The target is bacterial shikimate kinase.

Target sequence: MNRLTGKNIYLLGFMATGKSRIGRELAQRLRWPYVDTDQCIEQSTGHSISEIFRLHGEAAFRELESATIRQVAGRSRQVVSLGGGAIMRPENWRVIHESGLTICLTASVDTIVQRVQRKDNRPLLRGRTQEELVKKIQALLDERLPYYQRADFFFESREEVSPYALTDTIYRTISALL

Starting binder sequence: MKKEILKYLQYSGAQELFEAYKRGELEEFLDKKGYLKEFEELVSDAFKNPDDFETQKKAYRFLFKIYQEFKKWKKEKR

This is the structural model for those sequences.
Amino acid sequence: MNRLTGKNIYLLGFMATGKSRIGRELAQRLRWPYVDTDQCIEQSTGHSISEIFRLHGEAAFRELESATIRQVAGRSRQVVSLGGGAIMRPENWRVIHESGLTICLTASVDTIVQRVQRKDNRPLLRGRTQEELVKKIQALLDERLPYYQRADFFFESREEVSPYALTDTIYRTISALL
Amino acid sequence: MKKEILKYLQYSGAQELFEAYKRGELEEFLDKKGYLKEFEELVSDAFKNPDDFETQKKAYRFLFKIYQEFKKWKKEKR
């Protein structure tokens, strides 16, 4: 049976890999709704993710995240961007894996560092040398690699390749399988 | 065969592996690790069967594994 029939497409990956940009573009080409689970949580609570952590702690956020994933997985034919830690919880992975195709967006550590350094809202990361930031990001990627490796497909985000071209590659690959 | 592999690596978005393959560096790594035959078979099968989900999935998962190991091998070599 074709795994994509009546299923969702889930985008996984570390921060700054372009999940939102690629996800919106891919959804538009498929004529499917685009869903960002972090945005869903923020809209339903009226708080940013950071505020939820500060007010209620990480455990409360993870429960909201799991509930949101279950709701999204009850629908079909959506392109869904997941929070970077969402798949580390086994119940979340089970729901995602059973309800759709998983695509991991990757990028080099250097690319991730460059993109992280350009953001205005990351003052703690700005206080570090580039070498320190590289080491921190590499450590986080190494920790998460076993979880990302479970994805069905992998696509590399590179500065030399436009988001349009990367989306085209993903779309062509997925369309060939439909 | 080499043309098919180059096309697949480029088309699938495995850009770092594509460039390393063009230089012969990827083949050196694959040979030393004992992966060369498996690589050629999986990638050739994926190129020839663009519509087969399981064939594509096997190739993409293998290439991601190879990518991670190749990066480590390059660091140790240098």

All structures and binding effects described here are computed estimates that would need to be confirmed by experiment.

## Step 1: Phe64Ile

Phe64, in the binder's fifth helix, rested against Thr106, Leu145, Gln149 and Phe154 of the target. Replacing it with isoleucine gave a design that badly underperformed the starting binder in silico. No reliable binding mode emerged. Isoleucine is also hydrophobic, but it is shorter and branched, and probably could not cover the same surface as a flat ring.

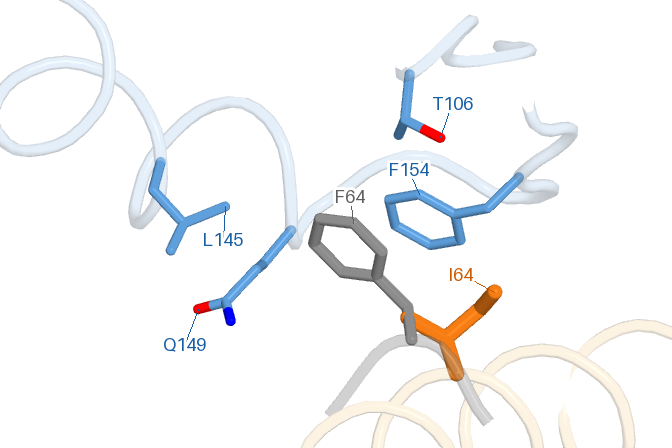
Phe64Ile near target Thr106, Leu145, Gln149 and Phe154, with the old side chain in gray, the new one in orange and target residues in blue. These views use one predicted model apiece and draw its polar contacts as dashes; the text goes by what most predictions agree on, which may be fewer bonds.

## Step 2: Arg61Trp

On the same helix, Arg61 hydrogen-bonded to the target backbone at Arg150 and Ala151. Arg61Trp underperformed by a wide margin in silico and could not be placed on the target with confidence. Arginine offers several hydrogen-bond donors at the end of a flexible chain, an arrangement that a rigid indole with one donor was unlikely to reproduce.

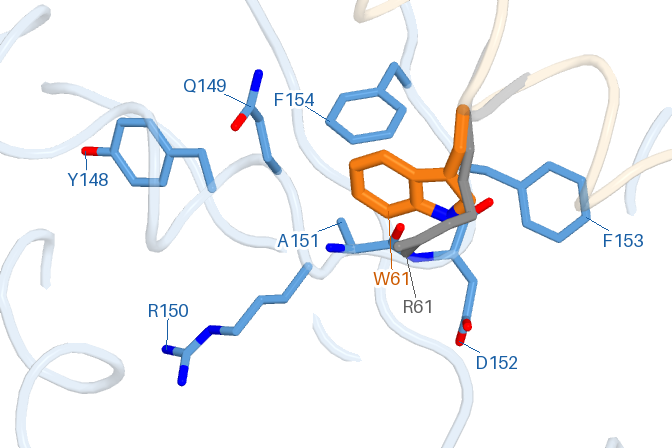
Arg61Trp overlaid on the earlier pose, beside target residues Tyr148 through Phe154.

## Step 3: Tyr60Lys

The neighboring binder residue, Tyr60, lay against target Phe153, Phe155 and Thr173. With lysine in its place, the design greatly underperformed in silico. Its orientation on the target became uncertain, plausibly because a flexible, charged chain was a poor partner for two phenylalanine rings.

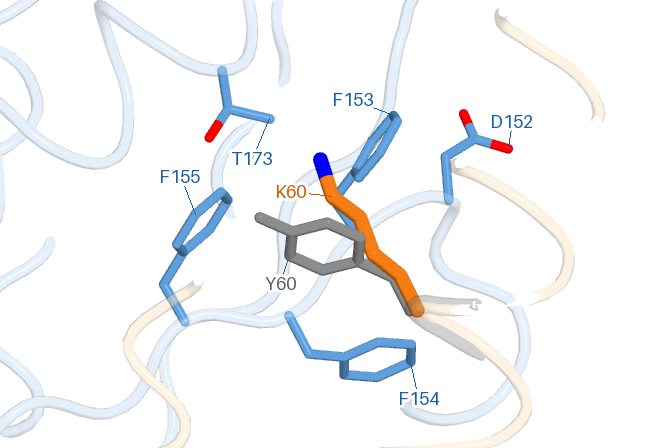
Tyr60Lys overlaid on the earlier pose, near target Phe153, Phe155 and Thr173.

## Step 4: Glu16Thr/Asp52Glu/Arg61Tyr

Glu16, in the binder's second helix, sat near the like charge of target Glu156. The loop residue Asp52 grazed target Leu177, and Arg61 made the backbone hydrogen bonds already described. In silico, the triple mutant severely underperformed the starting binder. It had no dependable pose. Losing arginine was a likely cause in view of step 2, although the three mutations could not be judged separately.

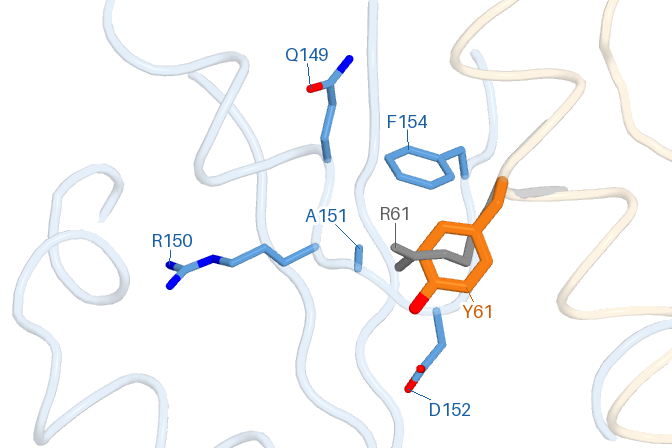
Arg61Tyr overlaid on the earlier pose, near target Arg150, Ala151 and Asp152.

## Step 5: Lys57His/Arg61Lys/Phe64Leu

Lys57, also in the fifth helix, formed a salt bridge with target Asp152 while lying near the positive charge of target Arg3. It was changed along with Arg61, the partner of the target backbone, and Phe64, which covered the patch around target Leu145. This combination also underperformed heavily in silico, and no convincing complex was predicted. Lysine kept the charge at position 61 and leucine kept the hydrophobicity at 64, so these properties may not have been enough, though the loss of Lys57 could also have contributed.

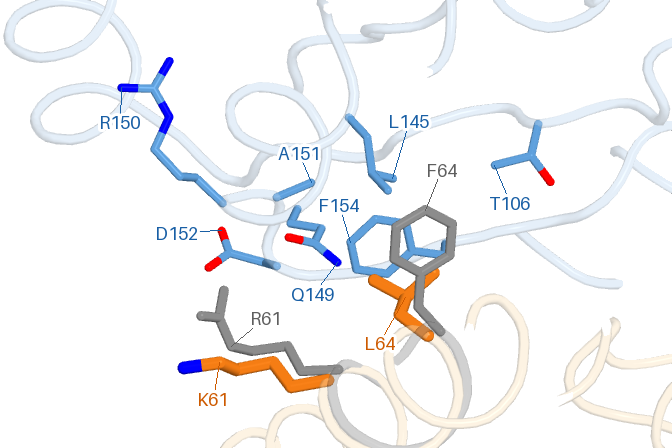
Phe64Leu and Arg61Lys overlaid on the earlier pose, near target Leu145, Arg150, Ala151 and Phe154.

## Step 6: Asp51Lys

Asp51, in the loop before the binder's fifth helix, only brushed target Ala176 and Leu177. Reversing its charge produced a design that far outperformed the starting binder in silico and became the running best. Lys51 touched the same two residues just as lightly, so the contacts did not explain the gain. One possibility was relief of repulsion from the binder's own Asp52.

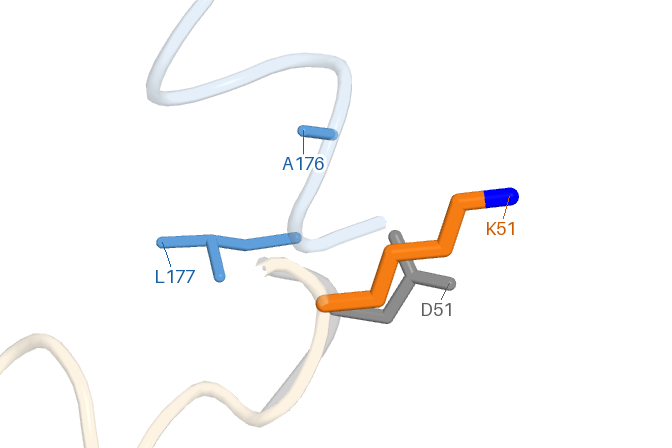
Asp51Lys beside target Ala176 and Leu177.

## Step 7: Lys51Val

Valine next replaced Lys51, which had little contact with target Ala176 and Leu177. The variant substantially underperformed the running best in silico and lacked a credible pose. Such slight contacts could not account for this, but a branched, nonpolar side chain may have been ill suited to the binder's loop.

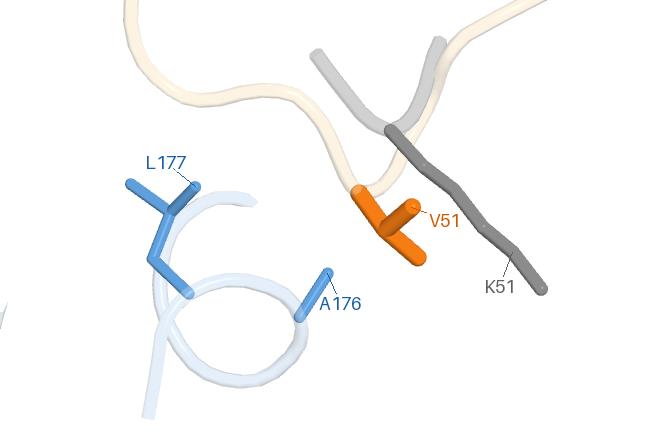
Lys51Val beside target Ala176 and Leu177.

## Step 8: Lys51Met

Methionine, long and flexible like lysine but uncharged, was tried at the same lightly touching position near target Leu177. Lys51Met greatly underperformed in silico. Again the complex was poorly defined, which suggested that lysine's charge mattered more than its shape.

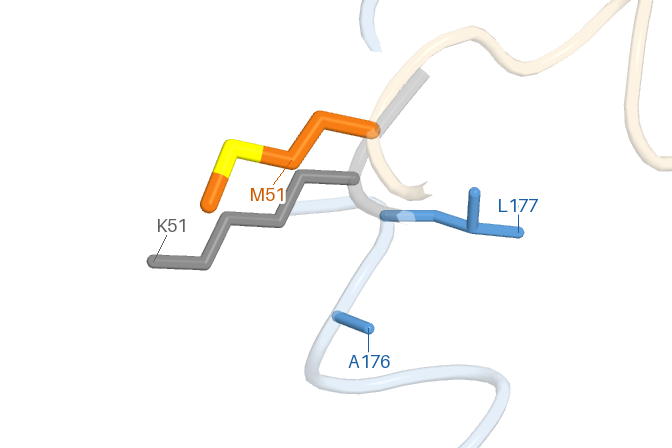
Lys51Met next to target Ala176 and Leu177.

## Step 9: Phe64Gln

Phe64, whose ring lay on target Thr106, Leu145, Gln149 and Phe154, was changed to glutamine in the running best. The result was marked underperformance in silico, with no trustworthy placement of the binder. Since both a polar amide and the nonpolar isoleucine had fared poorly, this patch appeared to need a large aromatic surface.

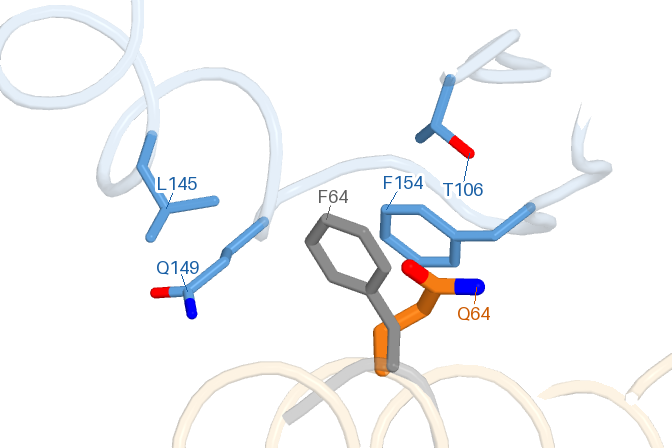
Phe64Gln overlaid on the earlier pose, near target Thr106, Leu145, Gln149 and Phe154.

## Step 10: Glu16Ser

In the running best, Glu16 of the second helix made no consistent contact with the target. Glu16Ser outperformed that design in silico and was carried forward. Ser16 hydrogen-bonded to target Glu156 and Arg158, and made a backbone hydrogen bond with Glu156 as well. Binder Glu19 gained a salt bridge to target Arg158, while binder Gln56 lost contact with target Phe153. A small, neutral hydroxyl could probably approach Glu156 where a second carboxylate would be repelled.

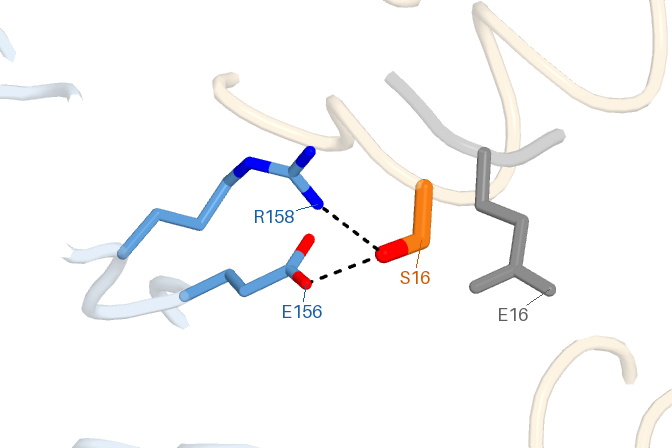
Glu16Ser with target Glu156 and Arg158.

## Step 11: Phe53Asp

Phe53, early in the fifth helix, nestled against target Leu101, Phe153 and Leu177. An aspartate here left the design sharply underperforming the running best in silico. Asp53 touched only target Arg3. Binder Gln15 and Ser16 also lost their contacts with target Arg158, and binder Arg61 lost a hydrogen bond to the backbone of target Gln149. The short, charged side chain apparently abandoned a hydrophobic patch that helped position the whole binder.

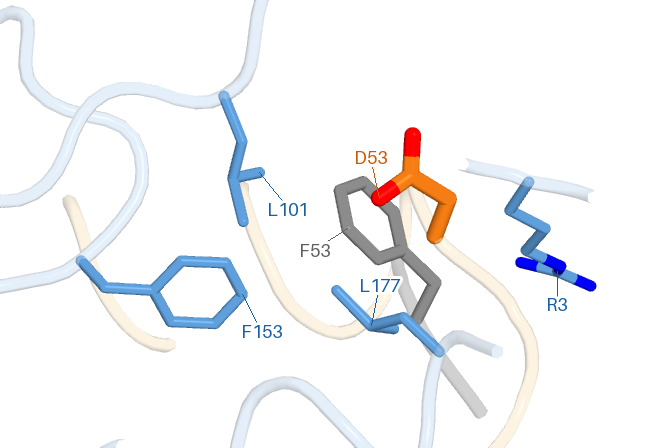
Phe53Asp among target Arg3, Leu101, Phe153 and Leu177.

## Step 12: Arg61Met

In the running best, Arg61 hydrogen-bonded to the backbone of target Gln149, Arg150 and Ala151 and leaned on target Phe154. In silico, Arg61Met underperformed drastically, and the pose could no longer be trusted. Methionine can mimic arginine's aliphatic stem but cannot donate side-chain hydrogen bonds, which pointed to the guanidinium group as the important part.

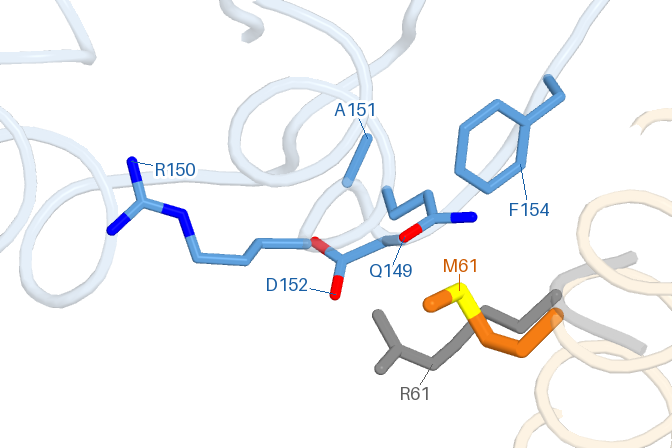
Arg61Met overlaid on the earlier pose, near target Gln149, Arg150, Ala151 and Phe154.

## Step 13: Lys51Tyr

Lys51, still only skimming target Ala176 and Leu177, was exchanged for tyrosine. This variant underperformed the running best by a large margin in silico and yielded no well-defined complex. All three uncharged replacements had now lost the pose, whereas aspartate and lysine supported it. The loop therefore seemed to favor a charged residue, preferably a positive one, for reasons the contacts did not reveal.

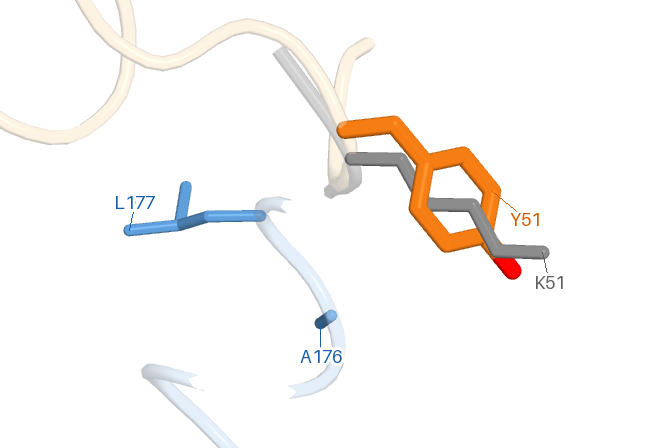
Lys51Tyr alongside target Ala176 and Leu177.

## Step 14: Ala14Met/Phe53Leu/Tyr60His

Ala14, in the loop before the binder's second helix, made only glancing contact with target Glu156. Phe53 lay on target Leu101, Phe153 and Leu177, and Tyr60 on target Phe153, Phe155 and Thr173. Together the three mutations outperformed the running best in silico, and all were retained.

Met14 reached target Phe154 and Phe155, and Leu53 kept the contacts with Phe153 and Leu177. His60 lay along target residues 153 to 155 and hydrogen-bonded to the backbone of Phe154. Elsewhere, binder Gly13 formed a backbone-to-backbone hydrogen bond with target Glu156, Arg61 gained a salt bridge to target Asp152, and Gln56 shifted from target Leu177 to Phe153. Binder Ser16 and Glu19 lost their bonds to target Arg158. A closer fit along the target strand probably outweighed these losses, but no single mutation could be credited.

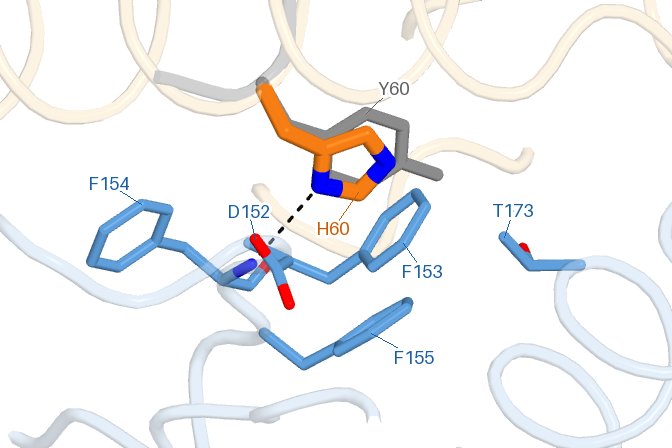
Tyr60His near target Phe153, Phe154, Phe155 and Thr173.

## Step 15: Leu53Glu/Lys57Arg/Tyr67Ile

All three mutations lay in the fifth helix. Leu53 touched target Phe153 and Leu177, Lys57 paired with target Asp152 and rested on Phe153, and Tyr67 contacted target Thr106 and hydrogen-bonded to Glu156. The new design underperformed the running best in silico. Glu53 formed a salt bridge with target Arg3 but left Phe153, while Arg57 kept the bridge to Asp152 and sat near the like charge of Arg3. Ile67 made no lasting contact, and binder Met14 lost target Phe154 and Phe155. The added ion pair apparently did not repay the lost packing and hydrogen bonding.

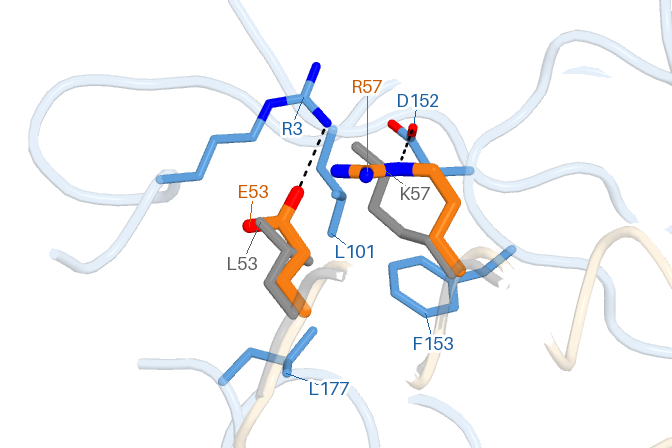
Leu53Glu and Lys57Arg near target Arg3, Asp152, Phe153 and Leu177.

## Step 16: Leu53Val/Arg61Glu/Phe64Leu

Leu53 lay against target Phe153 and Leu177, Arg61 engaged the target backbone and Asp152, and Phe64 covered the patch around target Leu145. Changing all three caused severe underperformance in silico. No reliable pose remained. Glutamate at 61 would be expected to repel Asp152, and both other mutations reduced hydrophobic surface, so any of them could have contributed.

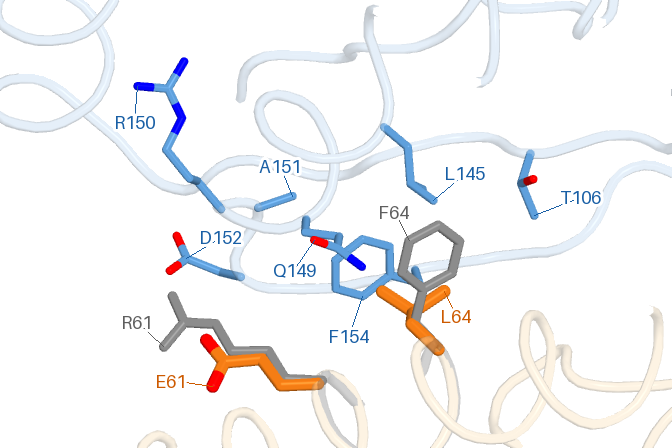
Phe64Leu and Arg61Glu overlaid on the earlier pose, near target Leu145, Ala151, Asp152 and Phe154.

## Step 17: Gln15Asn/Ser16Asp/Leu53Phe

In the second helix, Gln15 and Ser16 both hydrogen-bonded to target Glu156, and Gln15 also touched target Arg158 and Val161. Leu53 sat on target Phe153 and Leu177. The triple mutant strongly underperformed the running best in silico. Asn15 scarcely reached Arg158, and Asp16 formed a salt bridge with it but lay close to the like charge of Glu156. Binder Gly13 and Met14 lost their hold on the target strand, although Phe53 added contacts with target Leu101 and Asp152, and Arg61 with target Gln149 and Arg150. Because earlier running bests had carried Phe53, the mutations at 15 and 16 were the likelier cause.

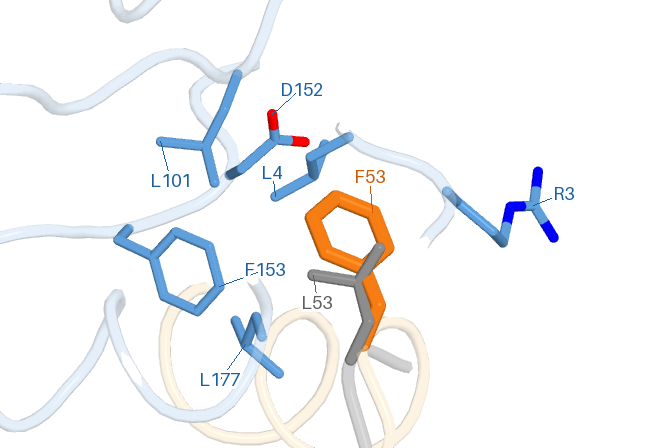
Leu53Phe near target Leu101, Asp152, Phe153 and Leu177.

## Step 18: Ser12Gln

The binder loop residue Ser12 made faint contact with target Phe154, Phe155 and Thr169. Ser12Gln roughly matched the running best in silico and was not adopted. Gln12 hydrogen-bonded to target Thr173, binder Tyr11 engaged target Arg172, and Ser16 regained its bond to target Arg158. However, Gly13 lost its backbone bond to target Glu156, and Met14 slipped off target Phe155. The gains and losses seemed to cancel.

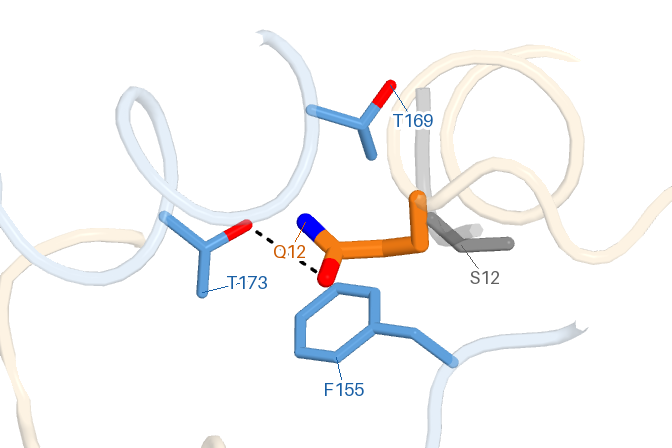
Ser12Gln near target Phe155, Thr169 and Thr173.

## The resulting design

The overall best was the design from step 14, carrying Ala14Met/Glu16Ser/Asp51Lys/Phe53Leu/Tyr60His. It far outperformed the starting binder in silico, and its interface was predicted with confidence.

Final binder sequence: MKKEILKYLQYSGMQSLFEAYKRGELEEFLDKKGYLKEFEELVSDAFKNPKDLETQKKAHRFLFKIYQEFKKWKKEKR

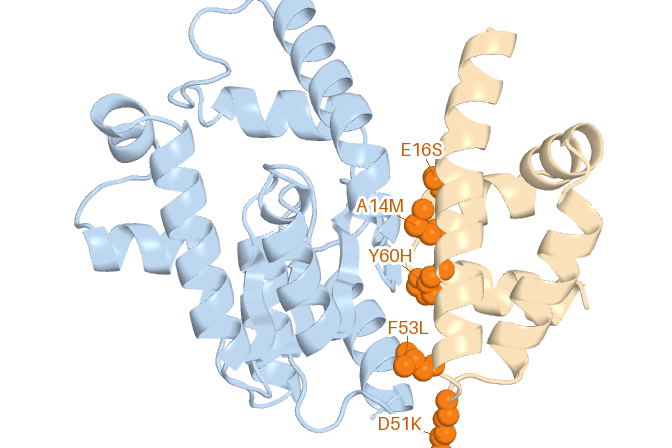
The final complex, with the target in pale blue, the binder in pale orange and side chains that differ from the start as orange spheres.

The predictions favored a binder that gripped the target's Phe153 to Glu156 strand with two segments. In the fifth helix, Arg61 supplied hydrogen bonds to the target backbone and Phe64 covered the patch around target Leu145; every variant that replaced either fared much worse. Position 53 suited a sizable hydrophobic residue, leucine or phenylalanine, and position 60 an aromatic ring, histidine or tyrosine. Lys57 paired with target Asp152 and Tyr67 with target Glu156, though neither was tested alone.

In the second segment, binder residues 13 to 16, the models favored backbone hydrogen bonds to target Glu156 and a small, neutral serine at 16, with Met14 lying on target Phe154 and Phe155. Lysine was preferred at binder position 51 despite its slight contact. The predictions argued against acidic residues at binder positions 16, 53 and 61, lysine at 60, uncharged hydrophobic residues at 51, and trading established packing for a new salt bridge.